# Refining a nanobody against a bacterial lumazine-binding protein

Target sequence: MVIDEIRSFLNDYFDVLQDQNLTKFDNVFDSGSVLYSAQNGAVVVRPFNDYRVMVQGRESPESKDSPRLDEILMIDILSSEMALVKVRLRLFDSIMADYLNLMKVDGQWRIYAKHFHRVGDAI

Starting nanobody: ELQLVESGGGLVQAGGSLTVSCAASGRKFRSFIMAWSRQAPGKERELVAGIDFPGFTEYADTVKGRFTISRDNAKNTLYLQMNSLKPEDTAMYYCAAENGDFVTLSLNADYWGQGTQVTVSG

This is the structural model for those sequences.
């Protein structure tokens, strides 16, 4: 039950990264969420509003006929309302790995924190 | 489409400073990761600096501490402030924009300007 809900949510997440539909984006990311990465000894901090601006104005991977890679590597269920997920995916010409901190609030799963890392060039 | 036009290049003495600019039009400037690249005669193009939205920056090791990338989203303009210039900084400087989530050290930008020449005399 919870595992199936999380799998369904992750399919929505993968779709949002490809089509960059803002209505779907707002259903996947909590408005208070923050994206983080570590690069060259520094922390990248990208709050929801900043990431939403980036997605809103750019060409989507789908519009560029970009190939997809959508992989769920780990689902760690803490409770019926909390999970940590690891995924690997293609975003444009990059292979990305994400840790997603998910919470279910008012019956809806959303991302509250995302750690992202560029693994390398997509081939 | 995003159009990028560089300006502000010129001749400068070693140890001097120069700011180059890139004006953007067409698509929403603030949605893109922006970068400066450069190409010296007979050399491959290389990334100099990149900046995302809201403003995380990355620099090539050869320019760290001397160059500063910045953006003015209200004016749709990208800047590169170059200090302590050396003859090896002589190159055509290109403005670039890319779709994506982070600054890379790669040359896979989606949009490029025509370049502005910076010449540093010894």
């Amino acid at each position: 039950m919870v595992i199936d809900e999380i799998r369904s949510f992750l399919n929505d997440y993968f779709d949002v990264l490809q089509d960059q539909n803002l209505t779907k984006f707002d259903n996947v990311f909590d408005s208070g969420s923050v994206l983080y990465s570590a690069q060259n000894g520094a922390v990248v901090v990208r709050p929801f509003n900043d990431y939403r601006v980036m997605v809103q104005g750019r060409e989507s991977p789908e519009s560029k006929d970009s190939p997809r890679l959508d992989e769920i590597l780990m689902i760690d269920i803490l409770s019926s309302e909390m999970a940590l997920v690891k995924v690997r995916l293609r975003l444009f010409d990059s292979i990305m790995a994400d840790y997603l901190n998910l919470m279910k609030v008012d019956g809806q799963w959303r991302i509250y924190a995302k750690h992202f890392h560029r693994v390398g060039d997509a081939i | 489409e995003l159009q990028l036009v560089e300006s502000g290049g010129g001749l400068v003495q070693a140890g001097g400073s120069l700011t180059v600019s890139c004006a953007a039009s067409g698509r929403k400037f603030r949605s893109f990761i922006m970068a400066w690249s450069r190409q010296a005669p007979g050399k491959e193009r290389e990334l100099v600096a990149g900046i995302d939205f809201p403003g995380f920056t990355e620099y090539a090791d050869t320019v760290k501490g001397r160059f500063t990338i910045s953006r003015d989203n209200a004016k749709n303009t990208l800047y590169l402030q170059m200090n302590s210039l050396k003859p090896e900084d002589t190159a055509m400087y290109y403005c670039a924009a890319e779709n994506g989530d982070f600054v890379t050290l790669s040359l896979n930008a989606d949009y490029w300007g025509q370049g502005t020449q910076v010449t540093v005399s010894g």

Residues are numbered sequentially along each chain, without an antibody numbering scheme. The site includes the target's strand residues Q39, V44 and R46, a helix bearing D50 to G57, loop residues R58, E59 and F92, and a strand carrying F116 and R118. All three of the nanobody's binding loops, CDR1 to CDR3, reach this surface. Every structure and binding effect here is computed and would need confirming by experiment.

## Trial 1. P54→Y and Y111→N

The predicted verdict on P54→Y with Y111→N is greatly reduced binding. In the starting nanobody, P54 of CDR2 rests against target D50, and Y111 of CDR3 hydrogen-bonds to target E59. The variant cannot be placed reliably, so its contacts are unknown. The starting sequence remains the working design.

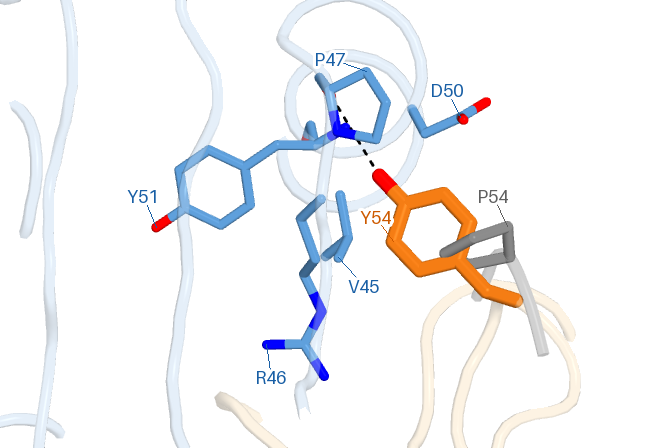
P54→Y near target R46 and D50, with the old side chain gray, the new one orange and target residues blue. Here and below, any dashes link polar atoms that lie close in one sampled model; the text goes by what most predictions agree on, which may be fewer bonds.

## Trial 2. F56→W and N99→R

Grafting F56→W and N99→R onto the working design is predicted to loosen its grip sharply. Binder F56 lies against target Q39, A42 and V44, while binder N99 touches target F92 and hydrogen-bonds to the E59 backbone. No dependable binding geometry emerges, and either larger replacement may crowd the interface.

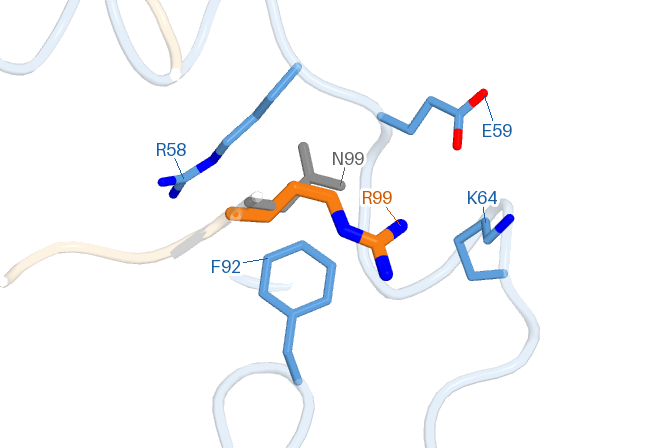
N99→R among target R58, E59, K64 and F92.

## Trial 3. D52→L and F56→I

The D52→L, F56→I mutant is expected to bind far less avidly than the working design. Leucine cannot replace the salt bridge from binder D52 to target R46, and isoleucine removes the ring lying on target V44. Either loss could explain why the variant has no convincing placement.

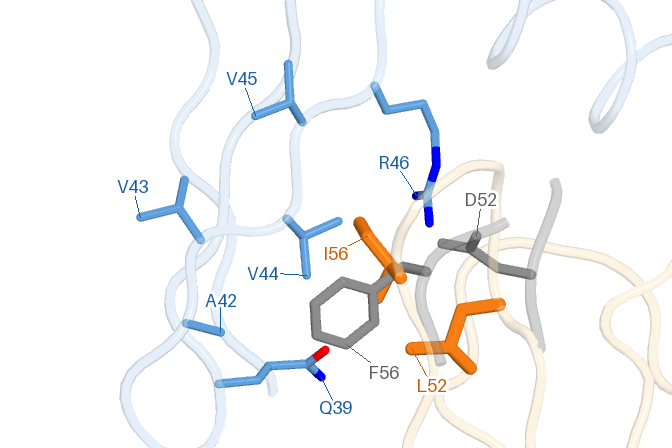
D52→L and F56→I, overlaid on the earlier pose, near target V44 and R46.

## Trial 4. D101→M

For D101→M, the computed verdict is much weaker binding. Binder D101, in CDR3, forms a salt bridge with target R58, hydrogen-bonds to Y51, touches L91 and reaches R46 through its own backbone. Methionine yields no reliable complex. Since this change stands alone, it suggests that the carboxylate is an anchor that a hydrophobic side chain cannot replace.

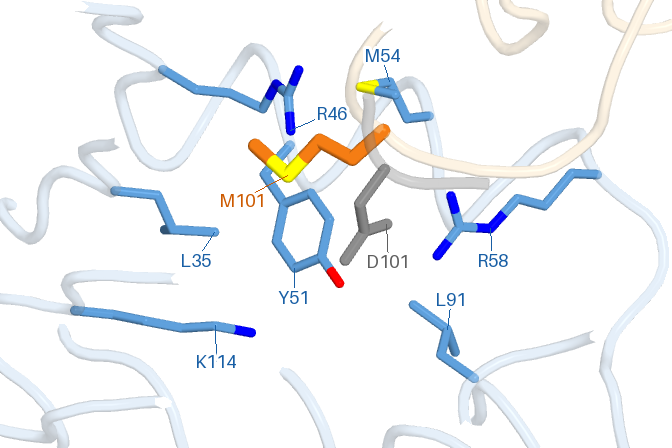
D101→M, overlaid on the earlier pose, among target R46, Y51, R58 and L91.

## Trial 5. F32→N and D110→Y

Introducing F32→N and D110→Y greatly weakens the modelled grip. Binder F32, in CDR1, only grazes target G57 and R58, whereas binder D110, in CDR3, pairs with target K64. Losing that charge pair may matter, but the variant's position is too uncertain to tell.

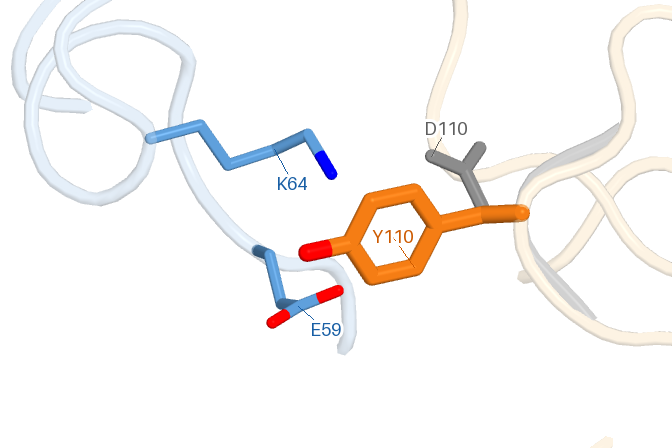
D110→Y, overlaid on the earlier pose, beside target E59 and K64.

## Trial 6. G100→V and D110→E

The G100→V, D110→E mutant is predicted to bind much less tightly, with no trustworthy placement. The backbone of binder G100 hydrogen-bonds to target R58. Glutamate preserves the charge facing target K64, so a plausible explanation is that valine disturbs a CDR3 conformation that glycine allows.

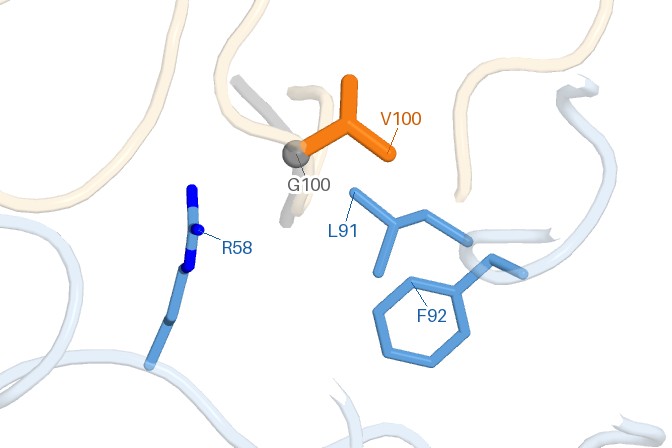
G100→V near target R58, L91 and F92.

## Trial 7. R27→Q and F53→R

The verdict on R27→Q with F53→R is a large predicted loss of binding. Binder R27 touches target E59, and binder F53 covers D50, V53 and M54 on the target helix. The new contacts cannot be established, though a charged arginine probably suits this largely hydrophobic patch poorly.

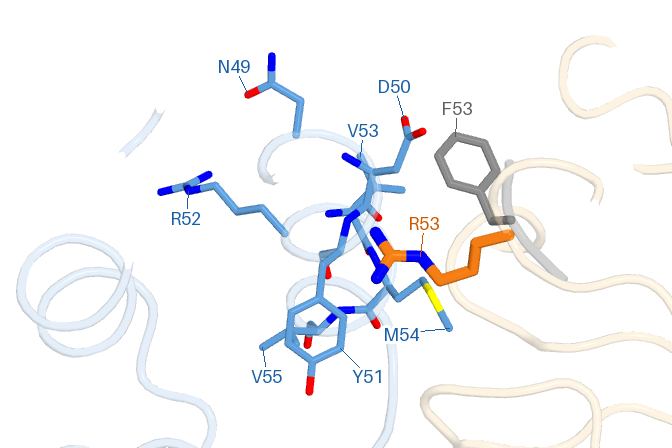
F53→R, overlaid on the earlier pose, against target D50, V53 and M54.

## Trial 8. N99→D and V103→I

Adding N99→D and V103→I loosens the predicted grip. Binder D99 still touches target F92, but trades the hydrogen bond to the E59 backbone for a salt bridge with K64. Binder position 103 skims target Q39 before and after, and binder S31 loses its bond to the target V53 backbone. The new salt bridge apparently does not repay these losses.

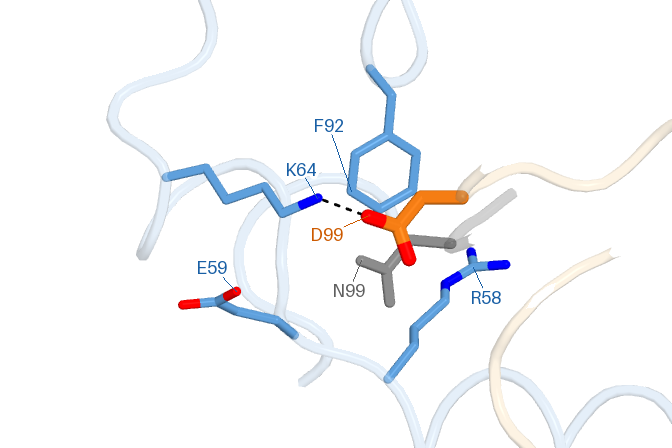
N99→D among target E59, K64 and F92.

## Trial 9. F32→L

The F32→L mutant is expected to bind about as well as the working design. Phenylalanine brushes target G57 and R58, and leucine brushes only R58. Binder R27 also loses contact with target E59. These contacts seem to contribute little, and the change is not kept.

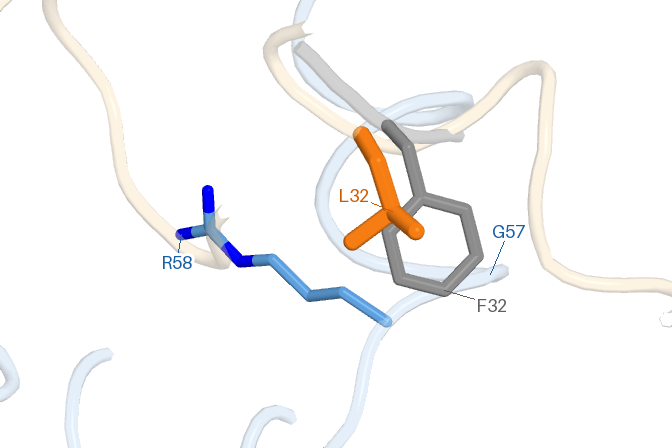
F32→L beside target G57 and R58.

## Trial 10. S31→G and F32→Y

The computed verdict on S31→G with F32→Y is improved binding. Glycine gives up serine's hydrogen bonds to the target backbone at V53 and G57, leaving only glancing contacts. Binder Y32 now settles against target R58, and binder E58 gains packing against target N40. Better packing may outweigh the lost bonds, although neither change can be credited alone. Both enter the working design.

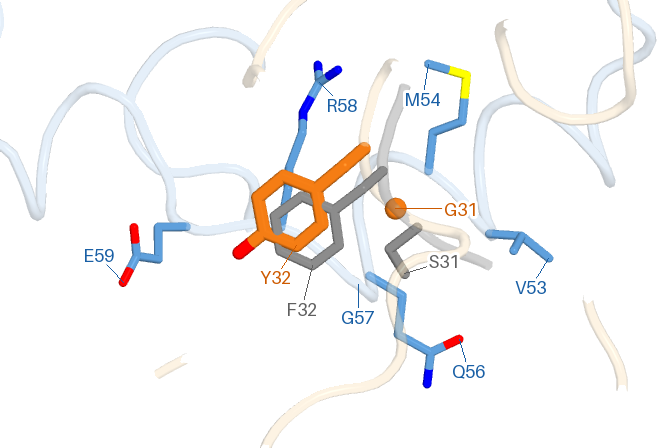
S31→G and F32→Y near target V53, G57 and R58.

## Trial 11. F102→E

Grafting F102→E onto the working design improves its predicted grip. In CDR3, phenylalanine lies against target M96, F116 and R118. Glutamate instead contacts target Q39 and R118 and hydrogen-bonds to the R118 backbone, while binder V103 loses a backbone bond to target Q39. This part of the site seems to reward a hydrogen-bond acceptor, even without a salt bridge. The change is carried forward.

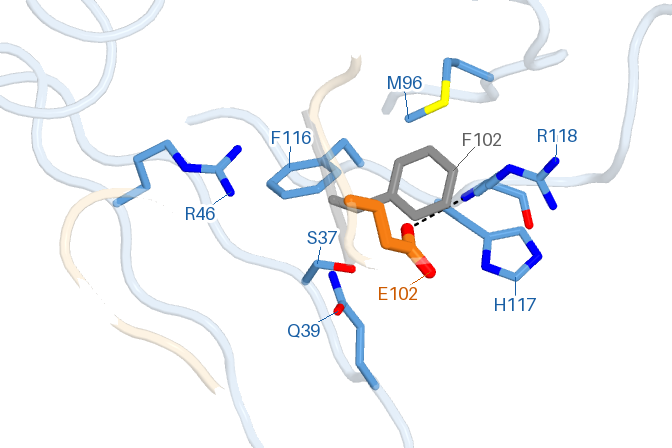
F102→E among target Q39, M96, F116 and R118.

## Trial 12. F56→H and N99→L

The F56→H, N99→L mutant is predicted to bind more avidly than the working design. Histidine keeps the contact with target V44, drops A42 and forms a hydrogen bond to Q39. Binder N99 by now touches only target F92, whereas leucine also meets R58 and K64. Either gain may offset the loss of the salt bridge between binder D110 and target K64. Both changes are kept.

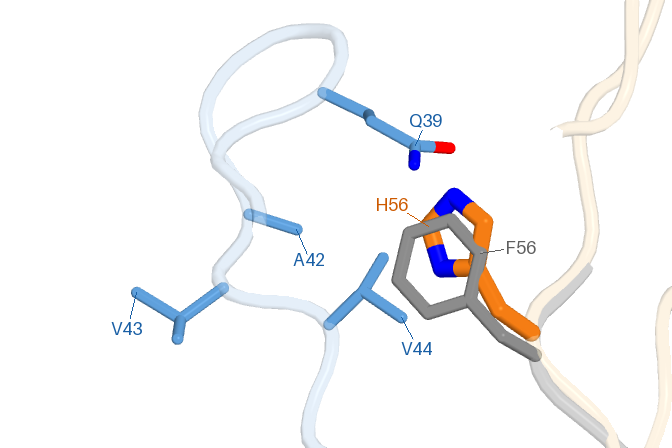
F56→H beside target Q39, A42 and V44.

## Trial 13. D52→T and L99→W

For D52→T with L99→W, the modelled verdict is sharply reduced binding, with no reliable complex. Threonine removes the charge paired with target R46, and tryptophan may be too bulky for leucine's place among target R58, K64 and F92. Both inferences fit the earlier trials at these positions.

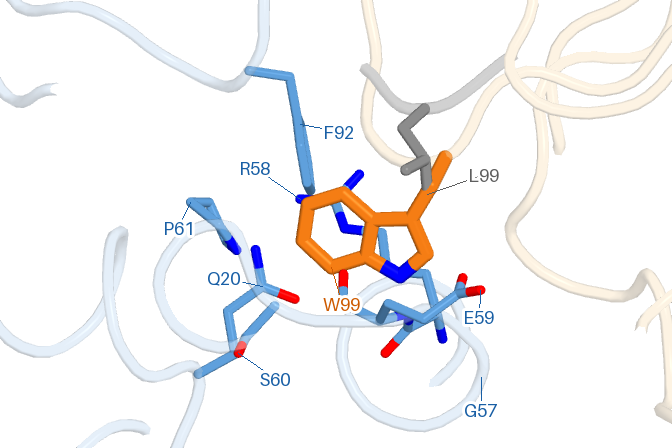
L99→W, overlaid on the earlier pose, near target R58, E59 and F92.

## Trial 14. Y32→F and P54→L

Introducing Y32→F and P54→L greatly loosens the computed grip. In the current working design, Y32 hydrogen-bonds to target E59, a bond that phenylalanine loses. Leucine keeps proline's contact with target D50 and adds R46, but the backbone of binder F53 loses its bond to target R46. Proline may hold CDR2 in the shape that bond requires.

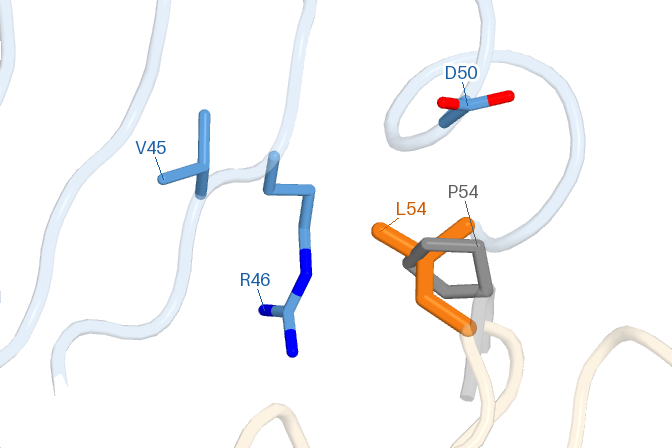
P54→L beside target V45, R46 and D50.

## Trial 15. G31→I

The G31→I mutant is expected to bind far less avidly. Binder G31 makes only light contact with target M54, G57 and R58, yet isoleucine leaves no credible placement. There may be little room beside the helix, or CDR1 may need a small residue to keep its shape.

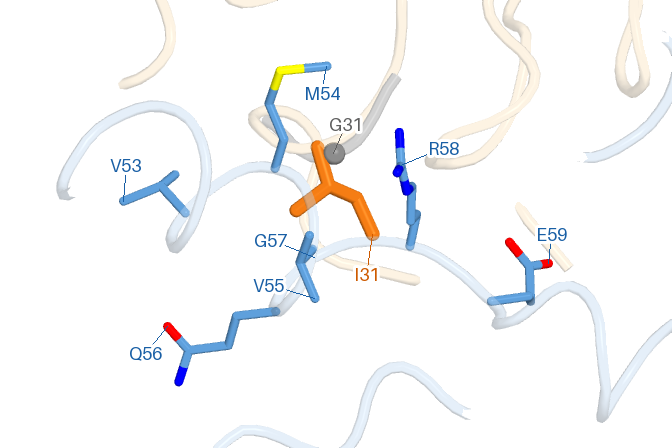
G31→I, overlaid on the earlier pose, near target M54, G57 and R58.

## Trial 16. G100→T and Y111→F

The predicted verdict on G100→T with Y111→F is much weaker binding. Threonine loses glycine's backbone bond to target R58 and merely grazes its surroundings. Phenylalanine loses tyrosine's bond to target E59 and holds no lasting contact. Binder F53 also loses its backbone bond to target R46, and a new one between binder G31 and target G57 apparently cannot compensate.

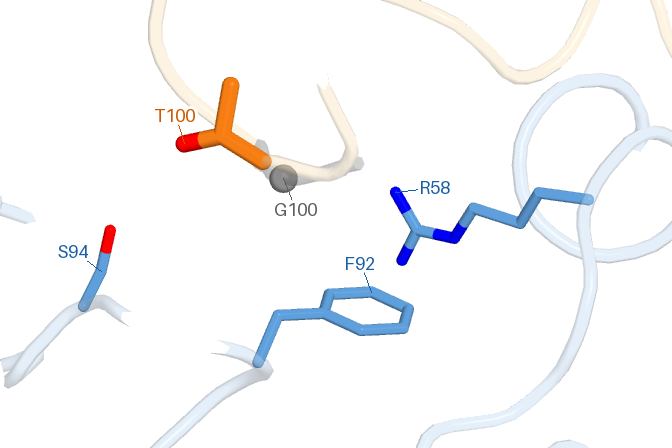
G100→T near target R58, F92 and S94.

## Trial 17. P54→I and N108→K

Grafting P54→I and N108→K onto the working design is predicted to weaken its grip severely. Binder position 54 still touches target D50, and position 108 still skims target D121, so the direct contacts explain little. Binder E102 trades its bond to target R118 for one to Q39. Binder F53 loses its bond to target R46 and its packing on M54, again suggesting that proline positions its neighbour.

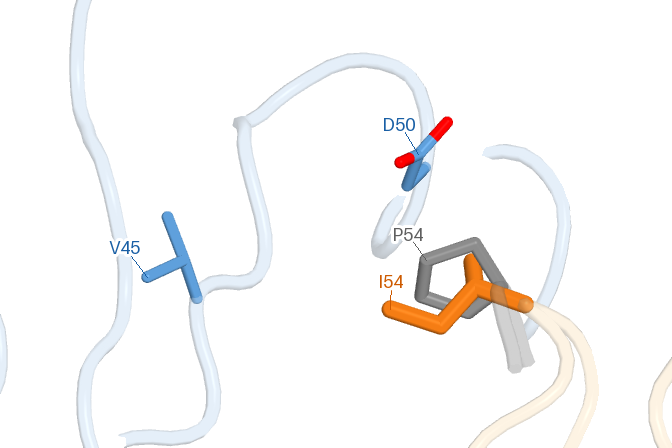
P54→I beside target V45 and D50.

## What the target wants from a binder

The best design carries S31→G, F32→Y, F56→H, N99→L and F102→E, and is predicted to bind far better than the starting nanobody.

Final sequence: ELQLVESGGGLVQAGGSLTVSCAASGRKFRGYIMAWSRQAPGKERELVAGIDFPGHTEYADTVKGRFTISRDNAKNTLYLQMNSLKPEDTAMYYCAAELGDEVTLSLNADYWGQGTQVTVSG

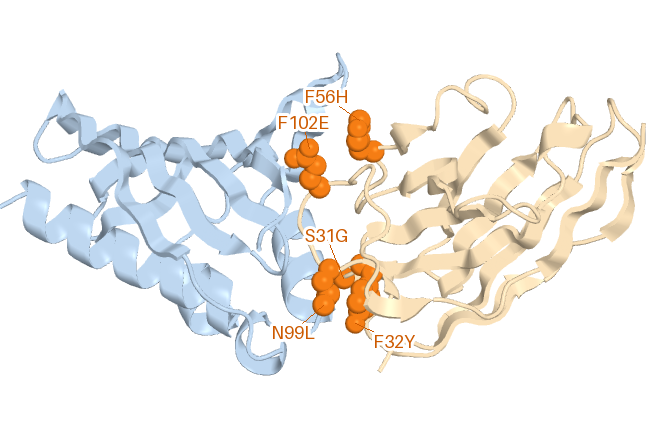
The final complex, with the target pale blue, the binder pale orange and side chains that differ from the start as orange spheres.

The predictions favor acidic binder residues facing target arginines: D101 at R58 and, on less direct evidence, D52 at R46. Binder E102 is preferred to phenylalanine beside target R118. Hydrophobic packing comes from binder F53 on the target helix and the medium-sized L99 against target F92. Around these, the favored design uses rings that can hydrogen-bond, with binder H56 reaching target Q39, and binder Y32 and Y111 reaching target E59.

The predictions also favor keeping binder position 31 small, with glycine at 100 and proline at 54, probably to preserve loop shape and close approach. They argue against bulk at 31, very large side chains at 99, neutralizing 52 or 101, and removing the two tyrosine hydroxyls. Single changes support the preferences at 31, 101 and 102, while the rest come from paired changes and are less certain.